Client: The target is a YCII-related domain-containing protein: MNKYLVIYHAPVSAVKAMASATDEEKAAAMQPWFAWKEEMGEHLLDMGSPLFGGLKLNDNGTAVASQKEVTGYSMIQAASYDQAKELLIGHPHLRNGACEIEVHEAISM

My starting design is a 65-residue minibinder: SPPGGRSPEEEIAILQLMIAFRILQRGDDDPEAKRRFAPLLEELAEEAPPEHASFYRFLLRELRR

Modelled complex:
Amino acid sequence: MNKYLVIYHAPVSAVKAMASATDEEKAAAMQPWFAWKEEMGEHLLDMGSPLFGGLKLNDNGTAVASQKEVTGYSMIQAASYDQAKELLIGHPHLRNGACEIEVHEAISM
Amino acid sequence: SPPGGRSPEEEIAILQLMIAFRILQRGDDDPEAKRRFAPLLEELAEEAPPEHASFYRFLLRELRR
Repeated sequence: MNKYLVIYHAPVSAVKAMASATDEEKAAAMQPWFAWKEEMGEHLLDMGSPLFGGLKLNDNGTAVASQKEVTGYSMIQAASYDQAKELLIGHPHLRNGACEIEVHEAISM
Repeated sequence: SPPGGRSPEEEIAILQLMIAFRILQRGDDDPEAKRRFAPLLEELAEEAPPEHASFYRFLLRELRR
């Protein structure tokens, strides 16, 4: 099994839309995340967390707001990139066409 | 403060999302965390305005599944 970092991206407009949603709409949006957790079983190493307000650091010690639109992460395990991709097909985050997932192997030494 | 500023509504939504993901992270692997979160969610569901109570009841239901 290899470990993969799953990075969630969403534009500010999608984040603001969720913040404006009714409680019922929020619950409906979150229910598929609970379902995905169940489906992943032992493939899910860490559900992760939402991420907001990221910084981009530069070499002179100053920082600016990140423009990468990173909004969360998870850690998963899979036999290959092909399986990691297969496990992420139909992920709730991708139901919004403006949202994206990146998956990167955390290489074990 | 965050870049671009956040409205009070956005701050509430972020807090609700943080609670949801804490339940997701801990529900299967930490039964003691489940016991700590259930009373909080019960209190939130009972005392929150109606527009927020249904989300806390949803989270409580998922926690106990």

What is the site like?

Consultant: It spans a helical stretch of the target, from Val15 to Glu38, and a loop region from Leu45 to Gly53, mixing hydrophobic and charged side chains. The starting binder has no reliably placed pose. All structures and effects on binding here are computed, and none is tested experimentally. Each mutant builds on the best design so far, the parent sequence, and replaces it only if predicted to be better.

Client: How does L17Y+H52S affect recognition of the target?

Consultant: Predicted recognition suffers. The binder's Leu17, in helix 1, becomes a larger, more polar aromatic, while its loop residue His52 shrinks to serine. Neither version docks convincingly, so contacts cannot explain the drop.

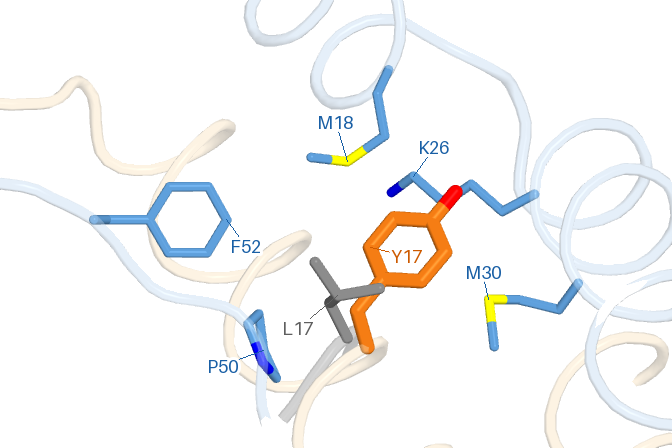
L17Y near the target's Met30, Pro50 and Phe52, with the old side chain gray, the new one orange and target residues blue. The close-ups each come from a single predicted structure, whose polar contacts are dashed; only those that persist from model to model count as bonds in the text.

Client: Is binding preserved with A13G?

Consultant: No, it is predicted to fall. The binder's position stays uncertain, but glycine removes a methyl group from helix 1 and adds flexibility, which may cost both packing surface and helix stability.

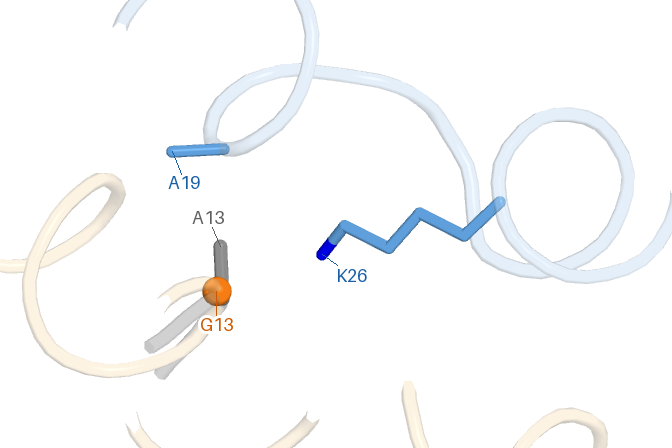
A13G beside the target's Ala19 and Lys26.

Client: How does binding shift, if at all, with E51F?

Consultant: The estimate shifts downward. An acidic binder loop residue becomes a hydrophobic ring, with no dependable pose before or after to show why that hurts.

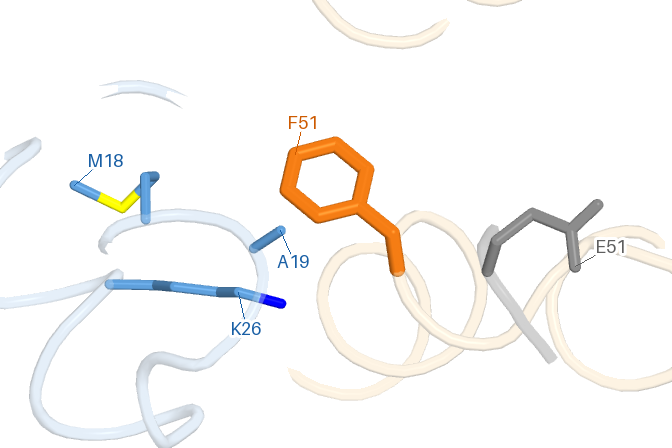
E51F near the target's Met18, Ala19 and Lys26, with the old binder laid onto the new pose.

Client: Should I worry about I14V+I23Q+E51M?

Consultant: Yes, binding is predicted to worsen. The binder's helix 1 loses hydrophobic surface at two positions, and its loop loses a charge. Docking remains unresolved, and no single change can be blamed.

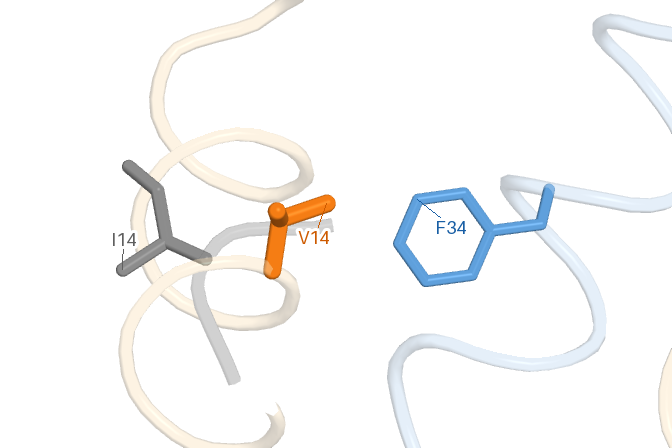
I14V near the target's Phe34, with the old binder laid onto the new pose.

Client: How does P3L+L24F+E51L compare with the parent sequence?

Consultant: It is expected to bind worse. Leucines enter two binder loops and a phenylalanine enters helix 1, yet the added hydrophobic bulk yields no settled interface. All three mutants lacking the binder's Glu51 fare worse, though only E51F isolates that position.

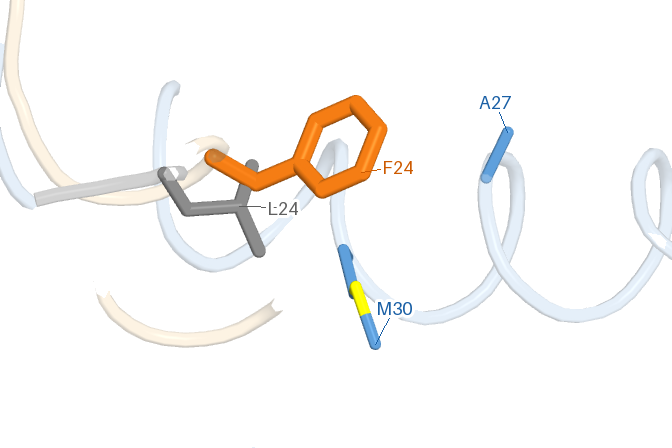
L24F near the target's Ala27 and Met30, with the old binder laid onto the new pose.

Client: What does F58Y+L59E do to recognition?

Consultant: Recognition declines in the prediction. Two hydrophobic neighbors in the binder's helix 3 gain a hydroxyl and a charge. Such groups are costly to bury, although without a trustworthy pose that is only a possible reason.

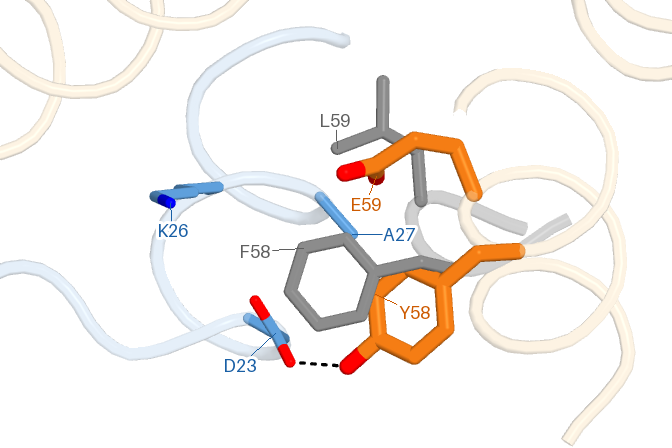
F58Y+L59E near the target's Asp23, Lys26 and Ala27, with the old binder laid onto the new pose.

Client: Does binding hold up with E9L+Q25R?

Consultant: No, predicted binding is reduced. The binder's helix 1 loses an acid and gains a base, becoming more positive. The complex is still too uncertain to tie this to any contact.

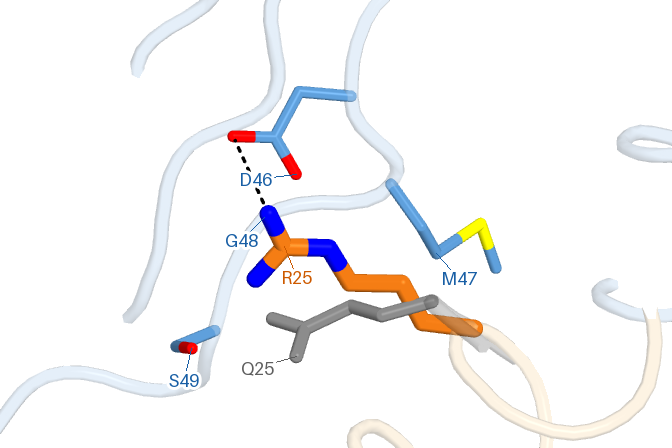
Q25R beside the target's Asp46, Met47, Gly48 and Ser49.

Client: Which way, if either, does A13W+E62L move binding?

Consultant: Predicted binding hardly moves, so the parent sequence stays. A defined pose does appear, however. The binder's Trp13 lies against the target's Met18, Ala19, Lys26 and Met30, while Leu62, in binder helix 3, meets the target's Phe34. These are plausible hydrophobic pairings, but together they bring no clear gain.

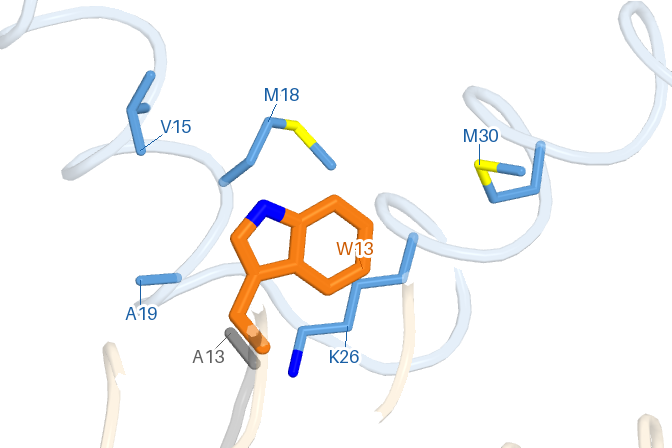
A13W among the target's Met18, Ala19, Lys26 and Met30.

Client: Is L17M+L24R+H52N a cause for concern?

Consultant: Yes, weaker binding is predicted. The binder's helix 1 trades leucines for a flexible methionine and a charged arginine, and its loop loses the histidine ring. No credible pose emerges to separate their effects.

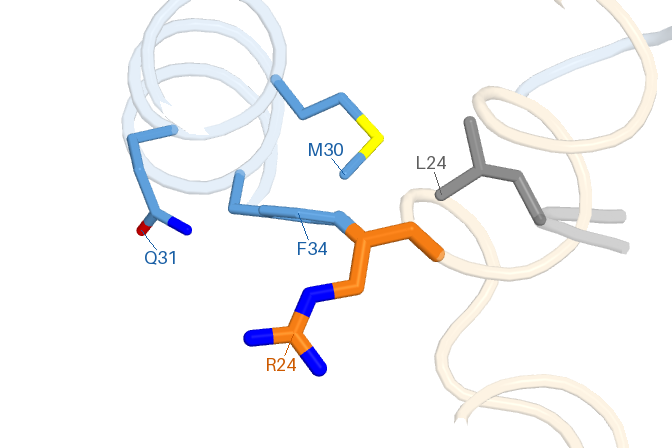
L24R near the target's Met30, Gln31 and Phe34, with the old binder laid onto the new pose.

Client: Is the binder better or worse after L24I+F55R?

Consultant: Worse, by the prediction. Isoleucine suits binder helix 1 less well than leucine, and arginine replaces an aromatic ring in helix 3 with a charge. Either might matter, but the placement is too doubtful to tell.

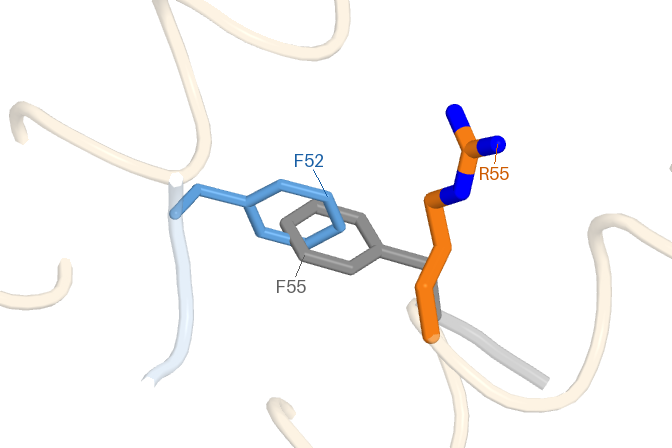
F55R near the target's Phe52, with the old binder laid onto the new pose.

Client: What effect does L17G have on recognition?

Consultant: Modeled recognition suffers, again without a reliable pose. Tyrosine and methionine at binder position 17 come with other changes, whereas glycine stands alone, suggesting that leucine supplies useful bulk, helix stability or both.

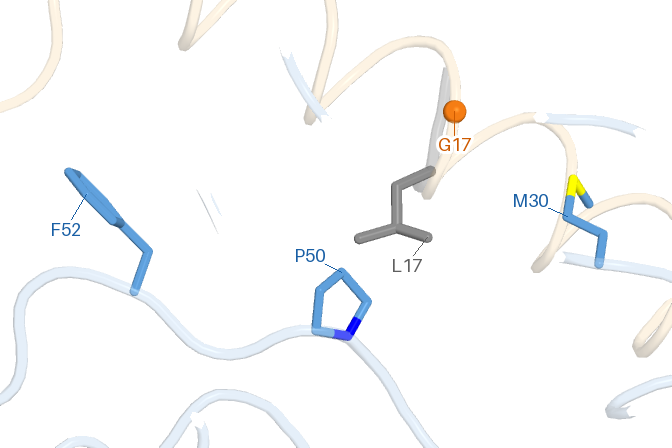
L17G beside the target's Met30, Pro50 and Phe52.

Client: Is binding preserved with A13L?

Consultant: Preserved and improved, in the prediction, so this becomes the parent sequence. The binder now takes a defined position, with Leu13 nestled against the target's Met18, Ala19 and Lys26. Lysine has a long hydrocarbon stem, so all of these can suit leucine. It probably reaches a surface that alanine and glycine are too short to cover. Tryptophan reaches it too, but its lack of benefit cannot be separated from E62L.

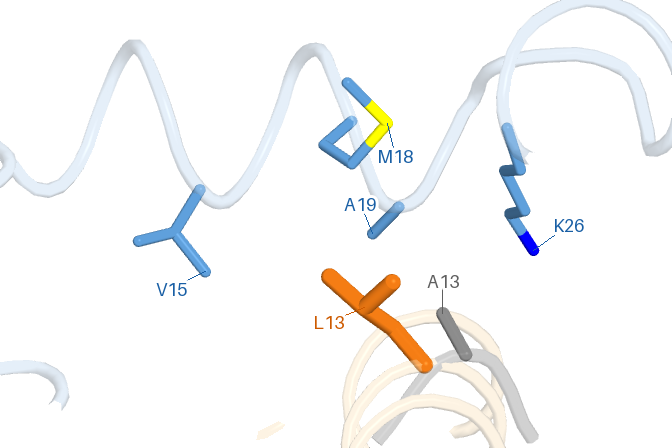
A13L against the target's Met18, Ala19 and Lys26.

Client: How does binding shift, if at all, with E9D+L24M?

Consultant: The estimate shifts upward, and both changes join the parent sequence. In binder helix 1, Asp9 touches the target's Ala19 as glutamate does, and Met24 keeps leucine's contacts with the target's Trp33, Phe34, Lys37 and Met47.

The gains lie nearby. The binder's Phe21 reaches the target's Gly48, and the binder's Gln25 hydrogen-bonds to the target's Asp46 and rests against Met47. Flexible methionine may let the helix settle closer to that loop, though neither change is isolated.

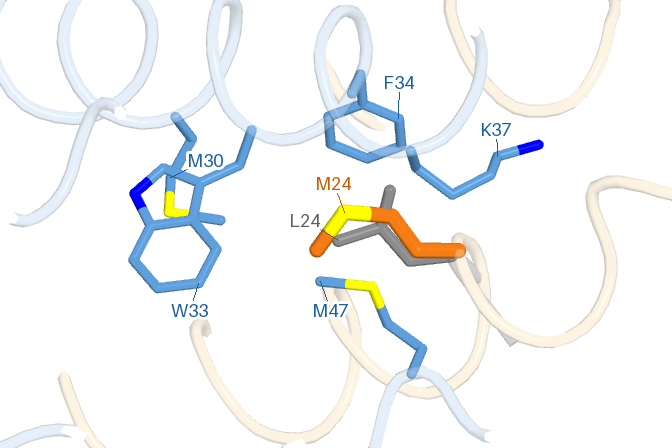
L24M among the target's Trp33, Phe34, Lys37 and Met47.

Client: Need I worry about L13Y+M18Q+A38G?

Consultant: Yes, binding is expected to weaken. The binder's Tyr13 keeps the target's Met18 and Ala19 and adds Lys26, which leucine misses in the current parent sequence. Binder position 18 only grazes the target's Pro50 either way, and position 38, in helix 2, makes no lasting contact.

Elsewhere, the binder's Glu10 gains the target's Lys16, but its Asp9 loses the target's Ala19, and its Phe55 loses both the target's Met30 and a backbone hydrogen bond to Asp23. The larger ring may nudge the binder aside, or glycine may loosen its fold.

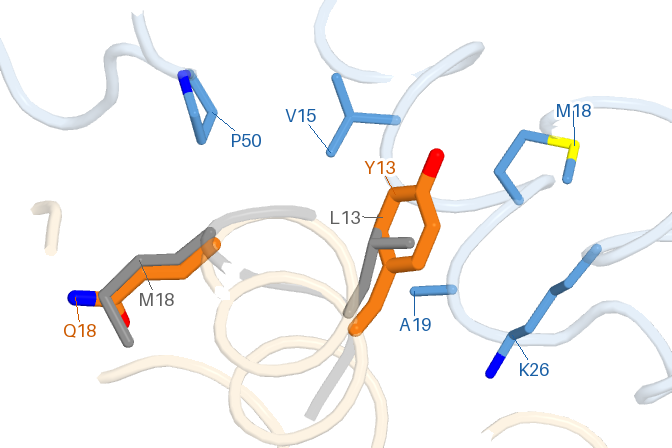
L13Y+M18Q near the target's Met18, Ala19, Lys26 and Pro50.

Client: How does F21E+E51Y+F58Y compare with the parent sequence?

Consultant: It is predicted to bind far worse, and the defined pose is lost. In the parent sequence, the binder's Phe21 covers the target's Trp33 and the loop from Met47 to Pro50. The binder's Phe58 lies against the target's Ala27, Met30, Gln31 and Phe34, while its Glu51 just brushes the target's Asp23. Forcing a charge into Phe21's largely nonpolar setting is a likely cause, but the tyrosines may contribute.

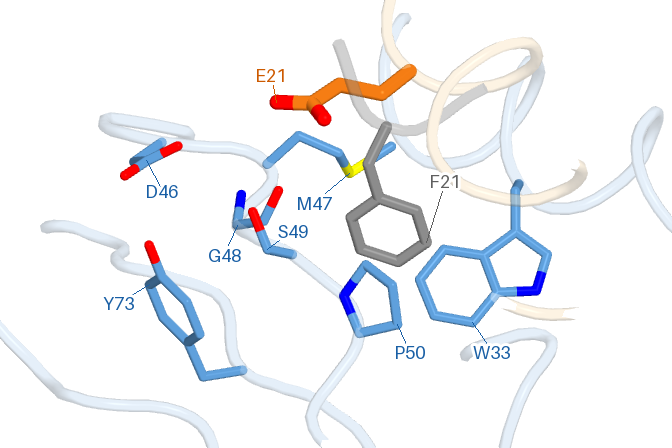
F21E beside the target's Trp33, Met47, Gly48, Ser49 and Pro50.

Client: What does H52W do to recognition?

Consultant: Predicted recognition suffers severely, and the binder no longer docks reliably. Its His52 hydrogen-bonds to the target's Asp23. Tryptophan can also donate a hydrogen bond, but is bulkier and holds its donor differently, so histidine's size and geometry probably matter. That would also fit the poorer mutants carrying serine or asparagine here.

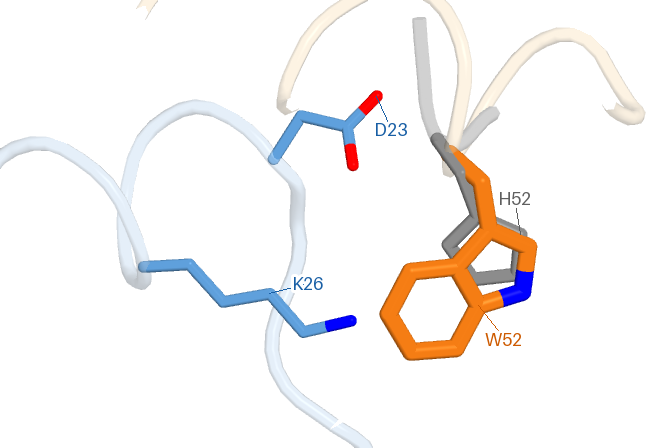
H52W beside the target's Asp23 and Lys26.

Client: Does binding hold up with R26Y+E43R+E62R?

Consultant: It holds and is predicted to improve, so all three enter the parent sequence. In a binder loop, Tyr26 makes a backbone hydrogen bond with the target's Lys37, where arginine has no stable contact. Binder position 43, in helix 2, stays clear of the interface, and Arg62 leans on the target's Phe34 as glutamate does. Arginine suits aromatic faces, and may also favor the target's acidic Glu38 nearby.

There are trade-offs. The binder's Gln25 switches its hydrogen bond from the target's Asp46 to the Leu45 backbone, its Phe55 loses the target's Met30, and its Asp28 approaches the like-charged Glu38 of the target. No one change can claim the gain.

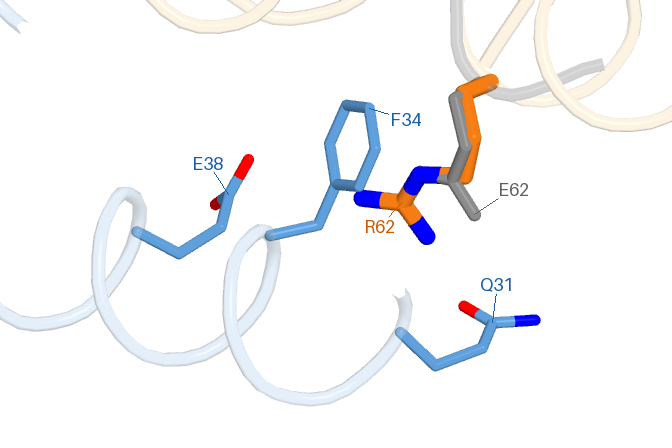
E62R beside the target's Gln31, Phe34 and Glu38.

Client: Which way, if either, does Y26N+H52F+F58Q move binding?

Consultant: Sharply downward in the prediction, with no dependable pose left. On the binder, Phe52 cannot reproduce histidine's hydrogen bond to the target's Asp23, and polar Gln58 gives up the ring covering the target's Ala27, Met30, Gln31 and Phe34. Binder position 26 also loses the tyrosine associated with the bond to the target's Lys37. Given H52W, replacing histidine might suffice, but the effects are entangled.

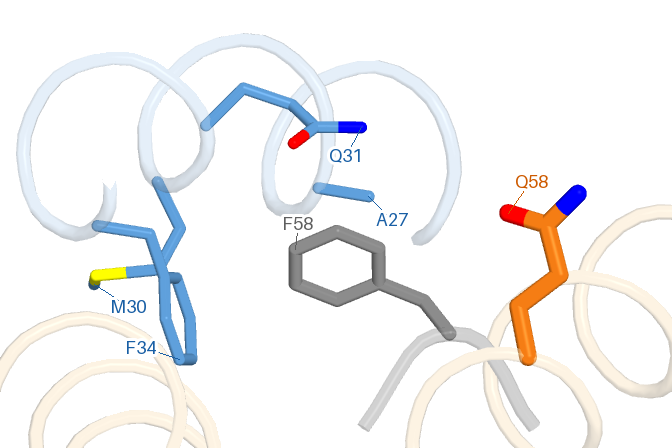
F58Q near the target's Ala27, Met30, Gln31 and Phe34, with the mutant laid onto the earlier design's pose.

Client: Which design is best overall?

Consultant: The one carrying E9D+A13L+L24M+R26Y+E43R+E62R, which has a confidently modeled interface and is predicted to bind far better than the start: SPPGGRSPDEEILILQLMIAFRIMQYGDDDPEAKRRFAPLLERLAEEAPPEHASFYRFLLRRLRR

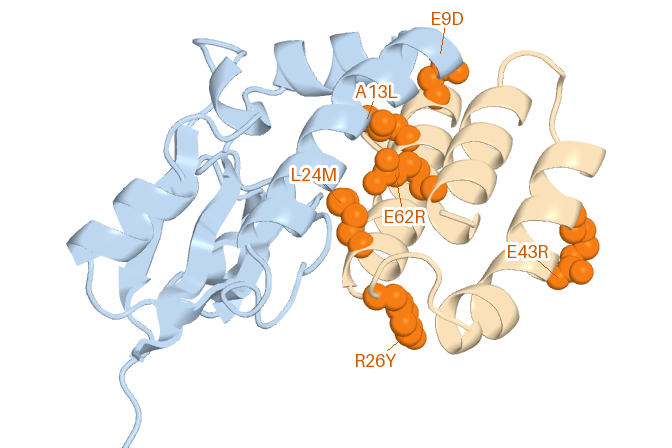
The final complex, with the target pale blue, the binder pale orange and side chains that differ from the start as orange spheres.

Client: So what does this target want from a binder?

Consultant: The predictions favor a hydrophobic face along binder helix 1. That means leucine at 13 against the target's Met18, Ala19 and Lys26, Ile14 and Leu17 against the target's Phe52, and Phe21 and Met24 around the target's Trp33 and Met47. From binder helix 3, Phe55 and Phe58 cover the target helix around Ala27, while Phe58, Leu59 and Arg62 gather at the target's Phe34.

They also favor well-placed polar partners: the binder's His52 for the target's Asp23, its Glu10 for a salt bridge to the target's Lys16, its Gln25 for the target's loop backbone, and its Tyr26 near the target's Lys37. Single changes support Leu13, Leu17, Glu51 and His52 most directly, although contacts do not explain Glu51. The rest relies on modeled contacts and combined changes.

The predictions argue against glycine at binder positions 13 and 17, bulky replacements for His52 and, less certainly, charged or polar substitutes at 21, 24, 55 and 58. Extra hydrophobic bulk appears useful only where the target has a surface to receive it.